What makes a better minibinder for the UPF0102 protein DIT45_03595

The target is UPF0102 protein DIT45_03595 from Candidatus Acetothermia bacterium: MNKGHRAGQWGEEIACEYLRNQGYEIVERNWHSRFGEVDIIAREGDTLVFVEVKVRTGSGFGGPEAALTARKRARITATARAYLSRVDADLPVRFDFVALIGEKVKLYRDAFQVEEPCSRGC

The starting binder is: QEEEITLKDFLKLVIKMLAEKMKNIKGKDPEEYKRAKKKYKKFKRMYKKYLKSGNPAKFFARLQ

Structure prediction before any mutation:
Amino acid sequence: MNKGHRAGQWGEEIACEYLRNQGYEIVERNWHSRFGEVDIIAREGDTLVFVEVKVRTGSGFGGPEAALTARKRARITATARAYLSRVDADLPVRFDFVALIGEKVKLYRDAFQVEEPCSRGC
Amino acid sequence: QEEEITLKDFLKLVIKMLAEKMKNIKGKDPEEYKRAKKKYKKFKRMYKKYLKSGNPAKFFARLQ
């Protein structure tokens, strides 16, 4: 059944349009690696941006730090490394977060940083 | 760095921008017009459902 998927697709569609409105170029959606998935891959200038989208219905959202556990951050980072290897690029990388919380759309640029700099073969 | 807009205001903005884009390219770029129209219809449907829901949070989670 696609009802939940359609609601999810609308959330990601809203996030993509918001990013475009902010000057991002959307490169990929729902990109898969053996390490995990990332919702959106985009460019802002020369920076390659990996974006996670979260939909929350109430007051339970504690910001990117609460939503992006160490395990999630590690999976997103590993997925970013896989993508960089595939496209054979040495580009600056950033991790953003888009939250759809109740009546708000919020973009968190640079929502987390890898402790070790991400480069080829991160 | 946090940037914020209401969902209602953002959906209205996207619909307005697409309507203006469609007007500007009508008869000039048929493929882009078709893509813009499809997106325009999608965002109008989202907005209509948002207004009818009474509960914007359920709008995102609602099964169709």
């Amino acid at each position: 059944m696609n009802k939940g998927h359609r609601a999810g697709q609308w959330g990601e569609e809203i996030a993509c349009e918001y990013l475009r409105n902010q000057g991002y170029e959307i490169v990929e959606r729902n990109w898969h690696s053996r390490f995990g998935e990332v919702d959106i891959i985009a460019r802002e200038g020369d920076t390659l941006v990996f974006v996670e989208v979260k939909v929350r219905t109430g007051s339970g959202f504690g910001g990117p730090e609460a939503a992006l556990t160490a395990r999630k951050r590690a999976r997103i980072t590993a997925t970013a490394r896989a993508y960089l290897s595939r496209v054979d690029a040495d580009l600056p990388v950033r991790f953003d977060f888009v939250a759809l919380i109740g009546e708000k759309v919020k973009l968190y640029r640079d929502a987390f940083q890898v402790e070790e700099p991400c480069s080829r073969g991160c | 760095q946090e940037e914020e807009i209401t969902l209602k205001d953002f959906l209205k903005l996207v619909i307005k921008m697409l309507a203006e884009k469609m007007k500007n390219i009508k008869g000039k770029d048929p493929e882009e017009y078709k893509r813009a129209k499809k997106k325009y219809k999608k965002f109008k449907r989202m907005y209509k459902k948002y207004l009818k829901s009474g509960n914007p949070a359920k709008f995102f989670a609602r099964l169709q």

All structures and effects on binding here are computational judgments of a predicted interface, not measurements.

Mutant 1. Q: K42, in the binder's second helix, rests against target E13. How is predicted binding affected by K42→L?
A: Positively, by a large margin, and this mutant becomes the baseline. L42 keeps the E13 contact and also reaches target W10. A branched, nonpolar side chain probably covers the tryptophan ring better than a flexible, charged lysine.

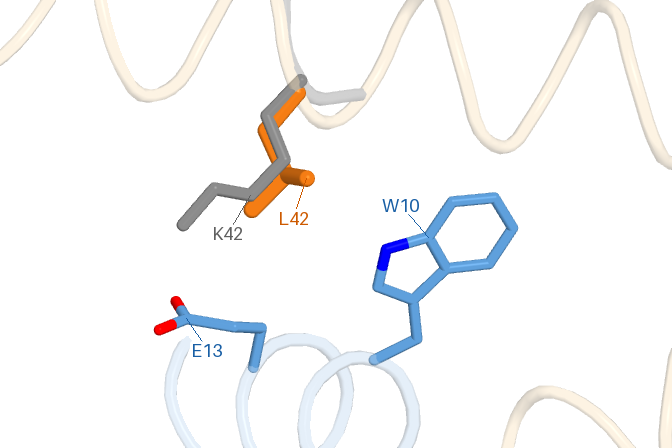
K42→L beside target W10 and E13, with the old side chain gray, the new one orange and target residues blue. The close-ups each come from a single predicted structure, whose polar contacts are dashed; the text follows the consensus of the predictions, so the two can differ.

Mutant 2. Q: The binder's N-terminal Q1 touches target R109 and shares a backbone hydrogen bond with it. Does Q1→P reduce predicted affinity?
A: No, it stays about the same, and so does the baseline. P1 has no lasting contact with the target, which suggests that this terminal interaction contributes little.

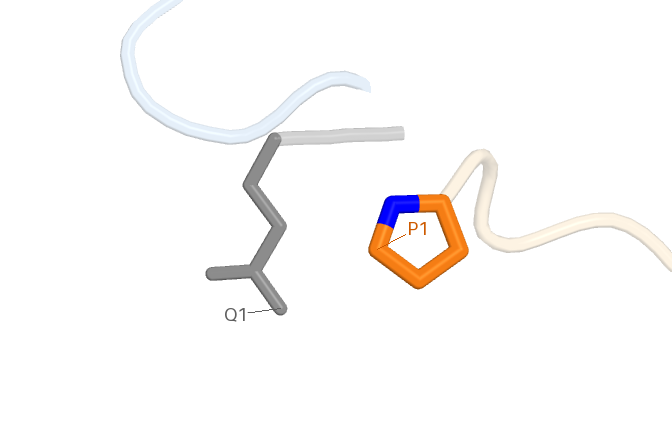
Q1→P, with the old binder overlaid on the new pose and no target residue near enough to draw.

Mutant 3. Q: Binder E4, on the strand, forms salt bridges with target K104 and K106. L13, in the first helix, grazes target N21. L63, in the third, sits against target W10, G11, I14 and V55, its backbone hydrogen-bonded to G8. True or false: E4→Q, L13→I and L63→K together should favor binding.
A: False; they are predicted to disfavor it, so the baseline stands. Q4 touches K106 without a salt bridge, I13 still grazes N21, and K63 loses steady contact, although binder F60 picks up G8 and W10. Both the lost charge pairing and a lysine at a nonpolar site could explain the decline.

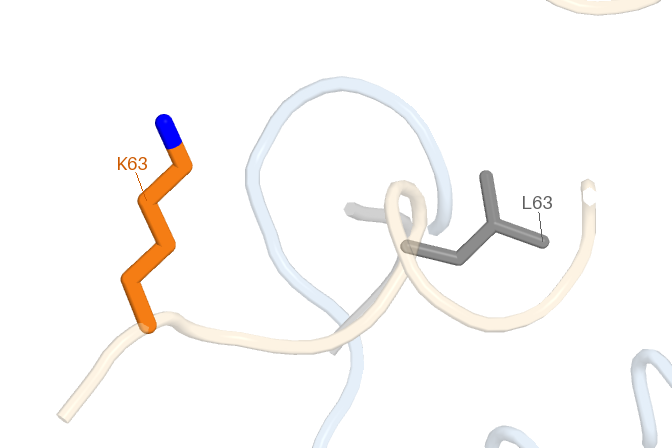
L63→K, with the old binder overlaid on the new pose and no target residue within drawing range.

Mutant 4. Q: Binder L13 skims target N21, F43 in the second helix lies across target E13, I14 and E17, and the C-terminal Q64 touches target V55. Evaluate L13→F, F43→V and Q64→L: better binder, worse binder, or equivalent?
A: A much worse binder in the prediction, and it is dropped. The complex cannot be modelled reliably, so its contacts are unknown. Valine may be too small to replace the ring at 43, but any of the three mutations could contribute.

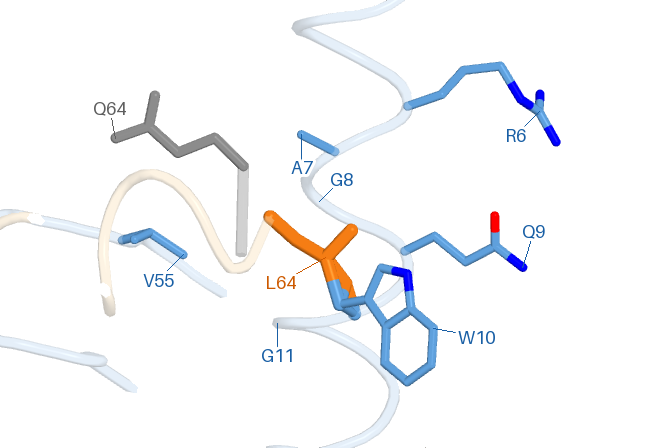
Q64→L near target R6, A7, G8, Q9, W10, G11 and V55.

Mutant 5. Q: Binder L11, in the first helix, meets target I14, as does F43, which also covers E13 and E17; Q64 meets target V55. How is predicted binding affected by L11→D, F43→L and Q64→L?
A: Very negatively, leaving the baseline in place. No dependable binding arrangement emerges. Aspartate beside I14 would put a charge on a greasy surface, a plausible cost that cannot be separated from the other mutations.

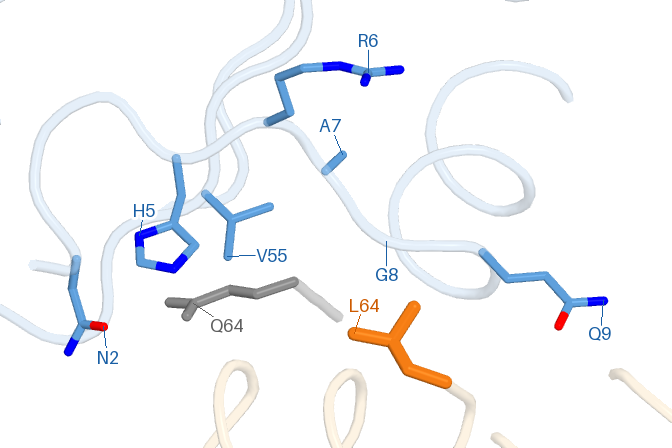
Q64→L overlaid on the earlier design's pose, near target N2, R6, G8 and V55.

Mutant 6. Q: Binder E4 pairs with target K104 and K106, F10 in the first helix nestles among target I14, E17, Y18 and N21, and F59 in the third leans on target W10. Do E4→P, F10→Y and F59→R reduce predicted affinity?
A: Yes, sharply, and the mutant is discarded. Its placement on the target is uncertain. Proline lacks both the charge and the backbone NH of glutamate and could distort the strand, while arginine removes an aromatic partner of W10.

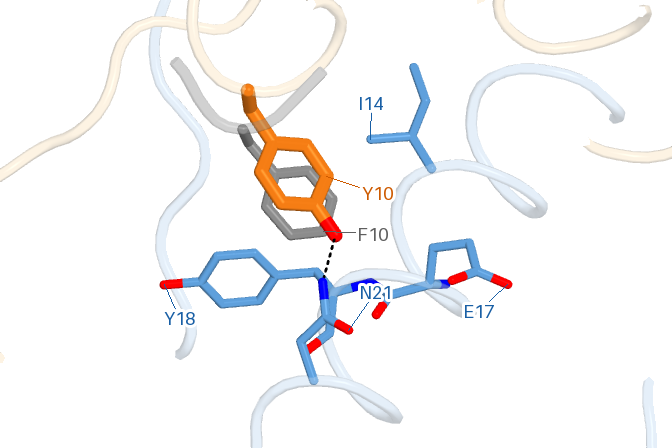
F10→Y among target I14, E17, Y18 and N21.

Mutant 7. Q: Binder L11 contacts target I14, R62 in the third helix contacts target W10, and L63 fits against target G8, W10, G11, I14 and V55. True or false: L11→E, R62→A and L63→F should favor binding.
A: False; they are predicted to disfavor it heavily, and none is kept. The model finds no convincing complex. An acid at 11 is again suspect, and phenylalanine may crowd the space that leucine fills at 63.

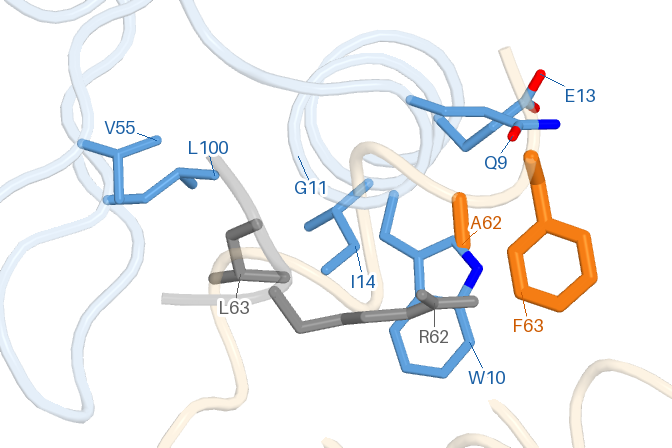
L63→F and R62→A overlaid on the earlier design's pose, near target W10, G11, I14 and V55.

Mutant 8. Q: Binder E2, just ahead of the strand, forms a salt bridge with target K106 and touches Y108. Evaluate E2→Q: better, worse, or equivalent?
A: Equivalent in predicted binding, so the baseline is retained. Q2 touches both target residues without the salt bridge, implying that the charge here is dispensable.

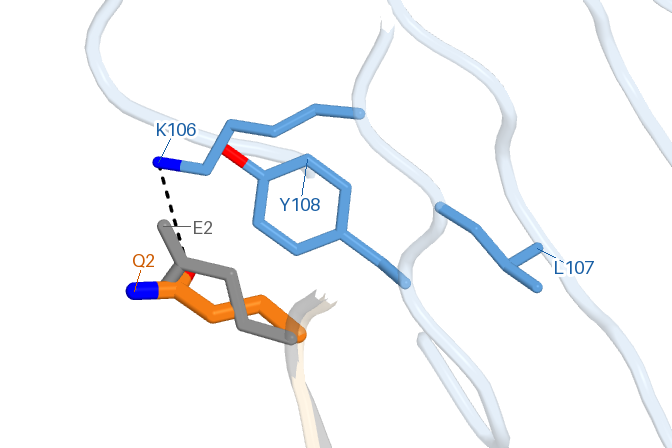
E2→Q beside target K106, L107 and Y108.

Mutant 9. Q: Binder E3 pairs backbones with target L107 and charges with R109. L7, in the first helix, touches target I14 and E103 and hydrogen-bonds to the E103 backbone. F43 spans target E13, I14 and E17. How is predicted binding affected by E3→V, L7→M and F43→I?
A: Negatively, and severely; the baseline holds. There is no trustworthy structure to inspect. Valine cannot pair with an arginine's charge, and an aliphatic residue at 43 again accompanies a large loss, though neither cause is isolated.

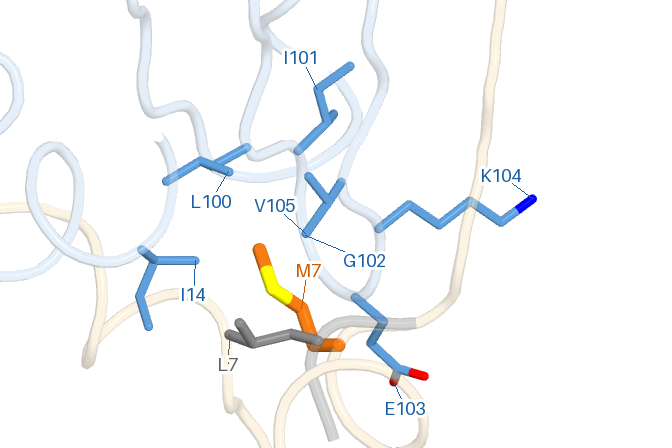
L7→M near target I14, L100, E103 and V105.

Mutant 10. Q: Binder E2 engages target K106 and Y108, E3 engages target L107 and R109, and F10 sits among target I14, E17, Y18 and N21. Do E2→G, E3→K and F10→Y reduce predicted affinity?
A: Yes, greatly, so they are not carried forward. G2 only brushes the target, and K3 keeps the L107 backbone bond but loses the salt bridge. Y10 gains hydrogen bonds to N21 and the backbone of E17 and Y18. These may be outweighed by a floppier N-terminus and a positive charge near R109.

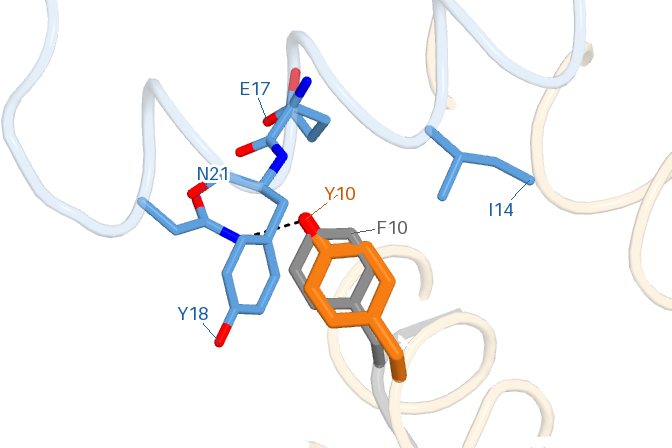
F10→Y with target I14, E17, Y18 and N21.

Mutant 11. Q: Binder E3 bonds with target L107 and R109, T6 on the strand touches target K104, and F10 contacts target I14, E17, Y18 and N21. True or false: E3→D, T6→S and F10→H should favor binding.
A: True; predicted binding improves, making this the new baseline. D3 preserves both bonds, while S6 only skims E103 and K104. H10 rests on E17 and Y18 and hydrogen-bonds to the backbone of I14 and Y18, and binder E4 gains a hydrogen bond to Y18. A compact polar ring may suit this partly polar site, but the credit belongs to the set.

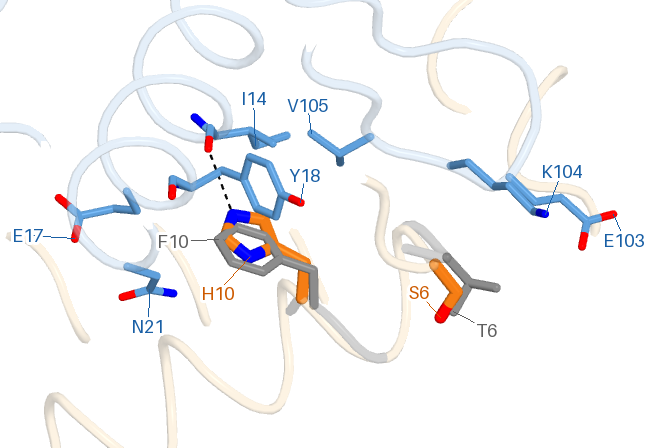
F10→H and T6→S near target I14, E17, Y18, N21, E103 and K104.

Mutant 12. Q: Binder L7 contacts target I14 and E103, L13 grazes target N21, and A61 in the third helix grazes target T57. Evaluate L7→F, L13→I and A61→G: better, worse, or equivalent?
A: Far worse by prediction, and the baseline stays. F7 and I13 keep their predecessors' contacts, and G61 gains a backbone bond to target G8. Elsewhere, binder L11, R45 and Q64 lose touch with target I14, W10 and V55, respectively. Glycine may loosen the helix, but the contacts do not clearly explain so large a drop.

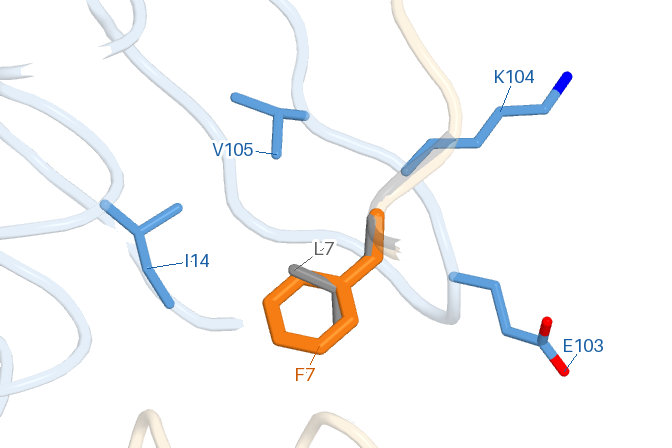
L7→F beside target I14, E103, K104 and V105.

Mutant 13. Q: Binder H10 engages target I14, E17 and Y18, L11 touches target I14, and Q64 touches target V55. How is predicted binding affected by H10→W, L11→W and Q64→D?
A: Very negatively, so this mutant is set aside. Its position on the target is unresolved. Two adjacent tryptophans may be too bulky to fit against the target's helix, and aspartate is an unlikely partner for V55.

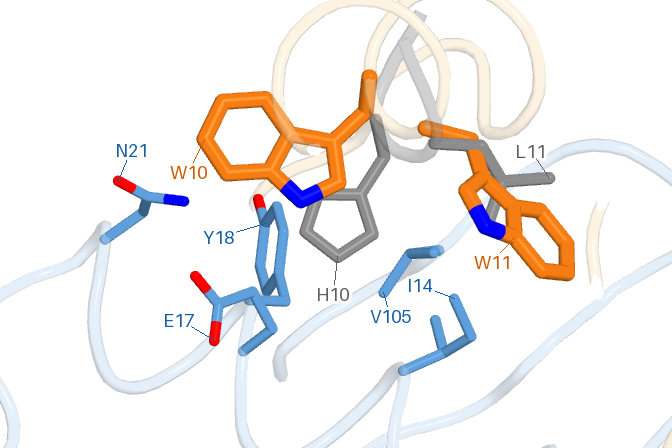
H10→W and L11→W near target I14, E17, Y18, N21 and V105.

Mutant 14. Q: Binder I5, on the strand, lies against target Y18 and V105 and pairs with the V105 backbone. F43 covers target E13, I14 and E17, and F59 meets target W10. Do I5→L, F43→R and F59→N reduce predicted affinity?
A: Yes, drastically, and the baseline is unchanged. No credible complex is predicted. Replacing two phenylalanines with polar residues probably weakens the nonpolar contact with W10 and I14, and leucine favors strands less than isoleucine does.

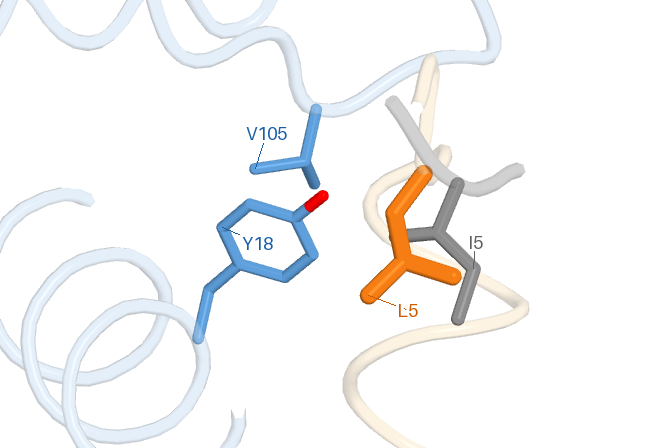
I5→L overlaid on the earlier design's pose, beside target Y18 and V105.

Mutant 15. Q: Binder E2 touches target Y108, and V14 in the first helix touches target E17. K39, in the second, forms a salt bridge with E17 close to the like charge of target R20. True or false: E2→P, V14→S and K39→R should favor binding.
A: True; the predicted gain makes this mutant the baseline. P2 rests on K106 and Y108, S14 hydrogen-bonds to N21, and R39 keeps the salt bridge while also touching R20. Binder H10 gains target V105 and L18 gains target E17, though H10 and E4 lose their hydrogen bonds to Y18. A stiffer terminus, the serine hydroxyl and arginine's broader tip could each help.

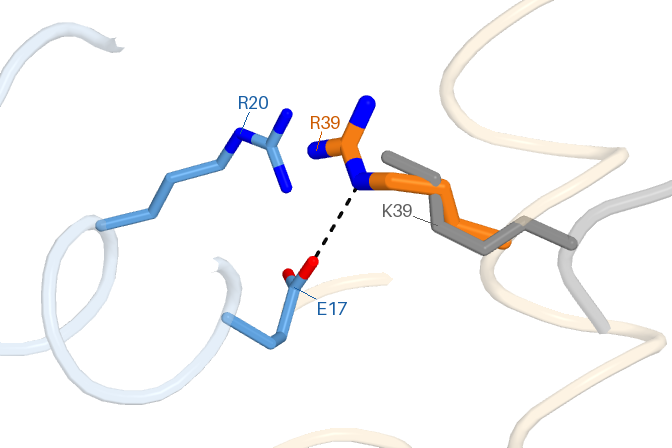
K39→R beside target E17 and R20.

Mutant 16. Q: Binder D3 bonds with target L107 and R109, S6 skims target E103 and K104, and M17 in the first helix touches target N21. Evaluate D3→W, S6→E and M17→T: better, worse, or equivalent?
A: Equivalent, as predicted binding hardly moves; the baseline remains. W3 keeps the backbone bond and trades the salt bridge for contact with Q22, L107 and R109. E6 adds a salt bridge to K104, while T17 only brushes N21. Gains and losses may cancel.

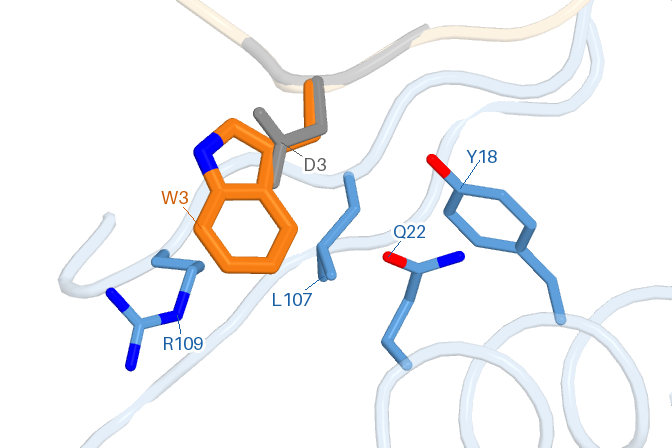
D3→W near target Y18, Q22, L107 and R109.

Mutant 17. Q: Binder E4 forms a salt bridge with target K104 and touches K106, F43 spans target E13, I14 and E17, and R62 touches target W10. How is predicted binding affected by E4→H, F43→Y and R62→N?
A: Negatively, so none is adopted. H4 retains only K106, and N62 leaves W10 to graze R6 and A7. Y43 still touches E17 but meets E13 and I14 through hydrogen bonds to their backbone. Binder F60 also loses target V55 and R56. The missing salt bridge and reduced packing are plausible causes.

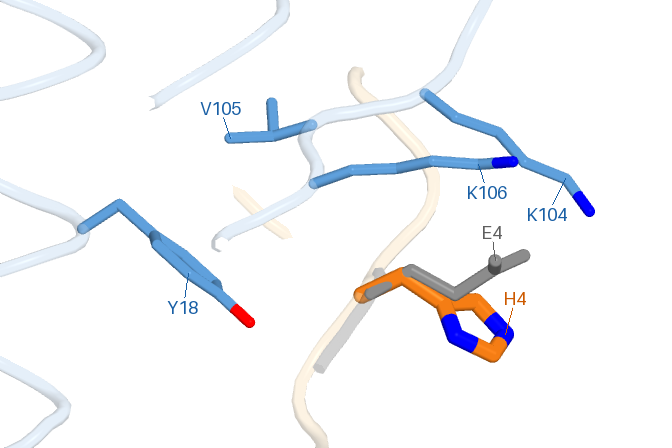
E4→H near target Y18, K104, V105 and K106.

Mutant 18. Q: Binder S6 skims target E103 and K104. H10 hydrogen-bonds to the target's I14 backbone and touches E17, Y18 and V105, while L18 in the first helix touches target E17. Do S6→N, H10→N and L18→Q reduce predicted affinity?
A: Yes, by a wide margin, and the baseline stands. N6 behaves like serine and Q18 adds a hydrogen bond to E17, but N10 keeps only Y18 and V105. Binder S14 and M17 also lose their contacts with target N21. Without the ring at 10, the first helix may seat less well.

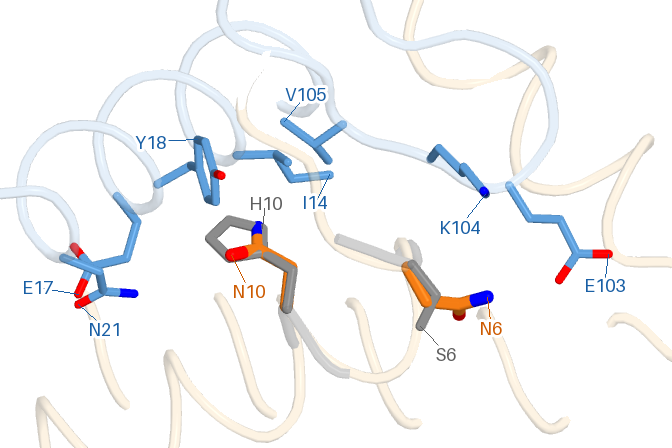
H10→N and S6→N near target I14, E17, Y18, N21, K104 and V105.

Mutant 19. Q: Binder L7 contacts target I14 and E103, F43 covers target E13, I14 and E17, and R62 touches target W10. True or false: L7→F, F43→H and R62→S should favor binding.
A: False; predicted binding is essentially unaffected, and the baseline is kept. F7 retains I14 and the E103 backbone bond, H43 touches only E17, and S62 makes no lasting contact. Binder F60 gains target A7 and G11 while losing R56 and I101, which may reflect a compensating shift. L7→F is thus tolerable in this setting and need not explain the loss in mutant 12.

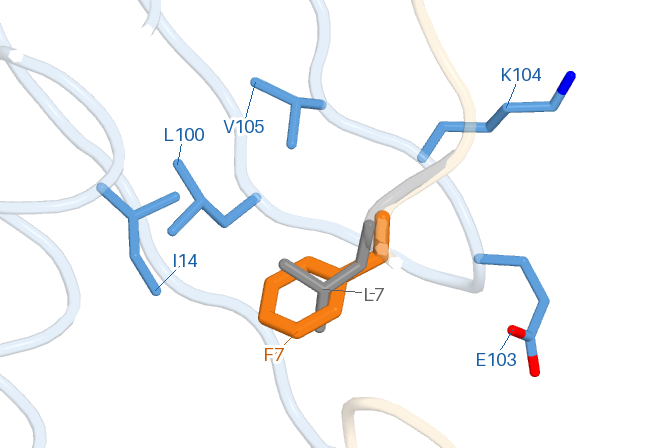
L7→F near target I14, L100, E103, K104 and V105.

The best design overall is mutant 15, which carries E2→P, E3→D, T6→S, F10→H, V14→S, K39→R and K42→L. Its interface is confidently modelled, and it is predicted to bind far better than the starting binder.

Its sequence is: QPDEISLKDHLKLSIKMLAEKMKNIKGKDPEEYKRAKKRYKLFKRMYKKYLKSGNPAKFFARLQ

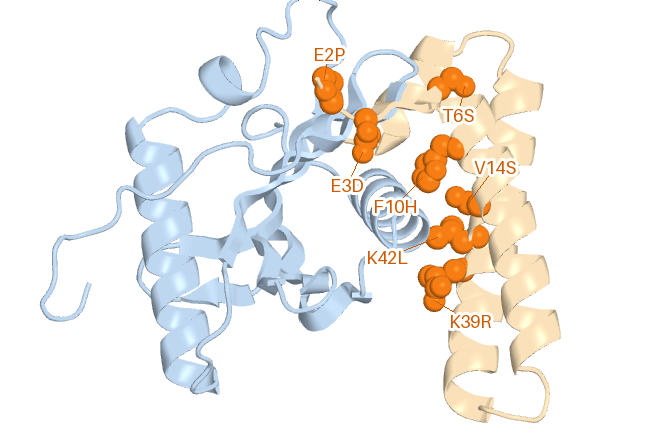
The whole final complex, with the target pale blue, the binder pale orange and side chains that differ from the start as orange spheres.

What does this target want from a binder? The predictions favor nonpolar cover for target W10, I14 and V55, supplied by binder L7, L42, F43, M46, F59, F60 and L63. Leucine at 42 is the only gain traced to a single mutation. At 43, phenylalanine serves well and histidine is tolerated in one combination, whereas every mutant with an aliphatic residue or arginine there fares far worse.

Along the target's strand, the predictions favor backbone pairing from binder positions 3 and 5 to L107 and V105, with an acid at 4 for K104. Position 3 suits an acid facing R109, although tryptophan is tolerated in one set. On the target's helix, they favor a compact ring such as histidine at binder position 10, serine at 14 for N21, and a positive side chain at 39 for E17. The binder's first two positions are more forgiving, accepting proline at either and glutamine at 2.

Avoid charge or great bulk at binder position 11, polar replacements at 59, lysine at 3, and giving up E4 or L63. These warnings all come from combined mutations, so they identify likely liabilities rather than individual causes.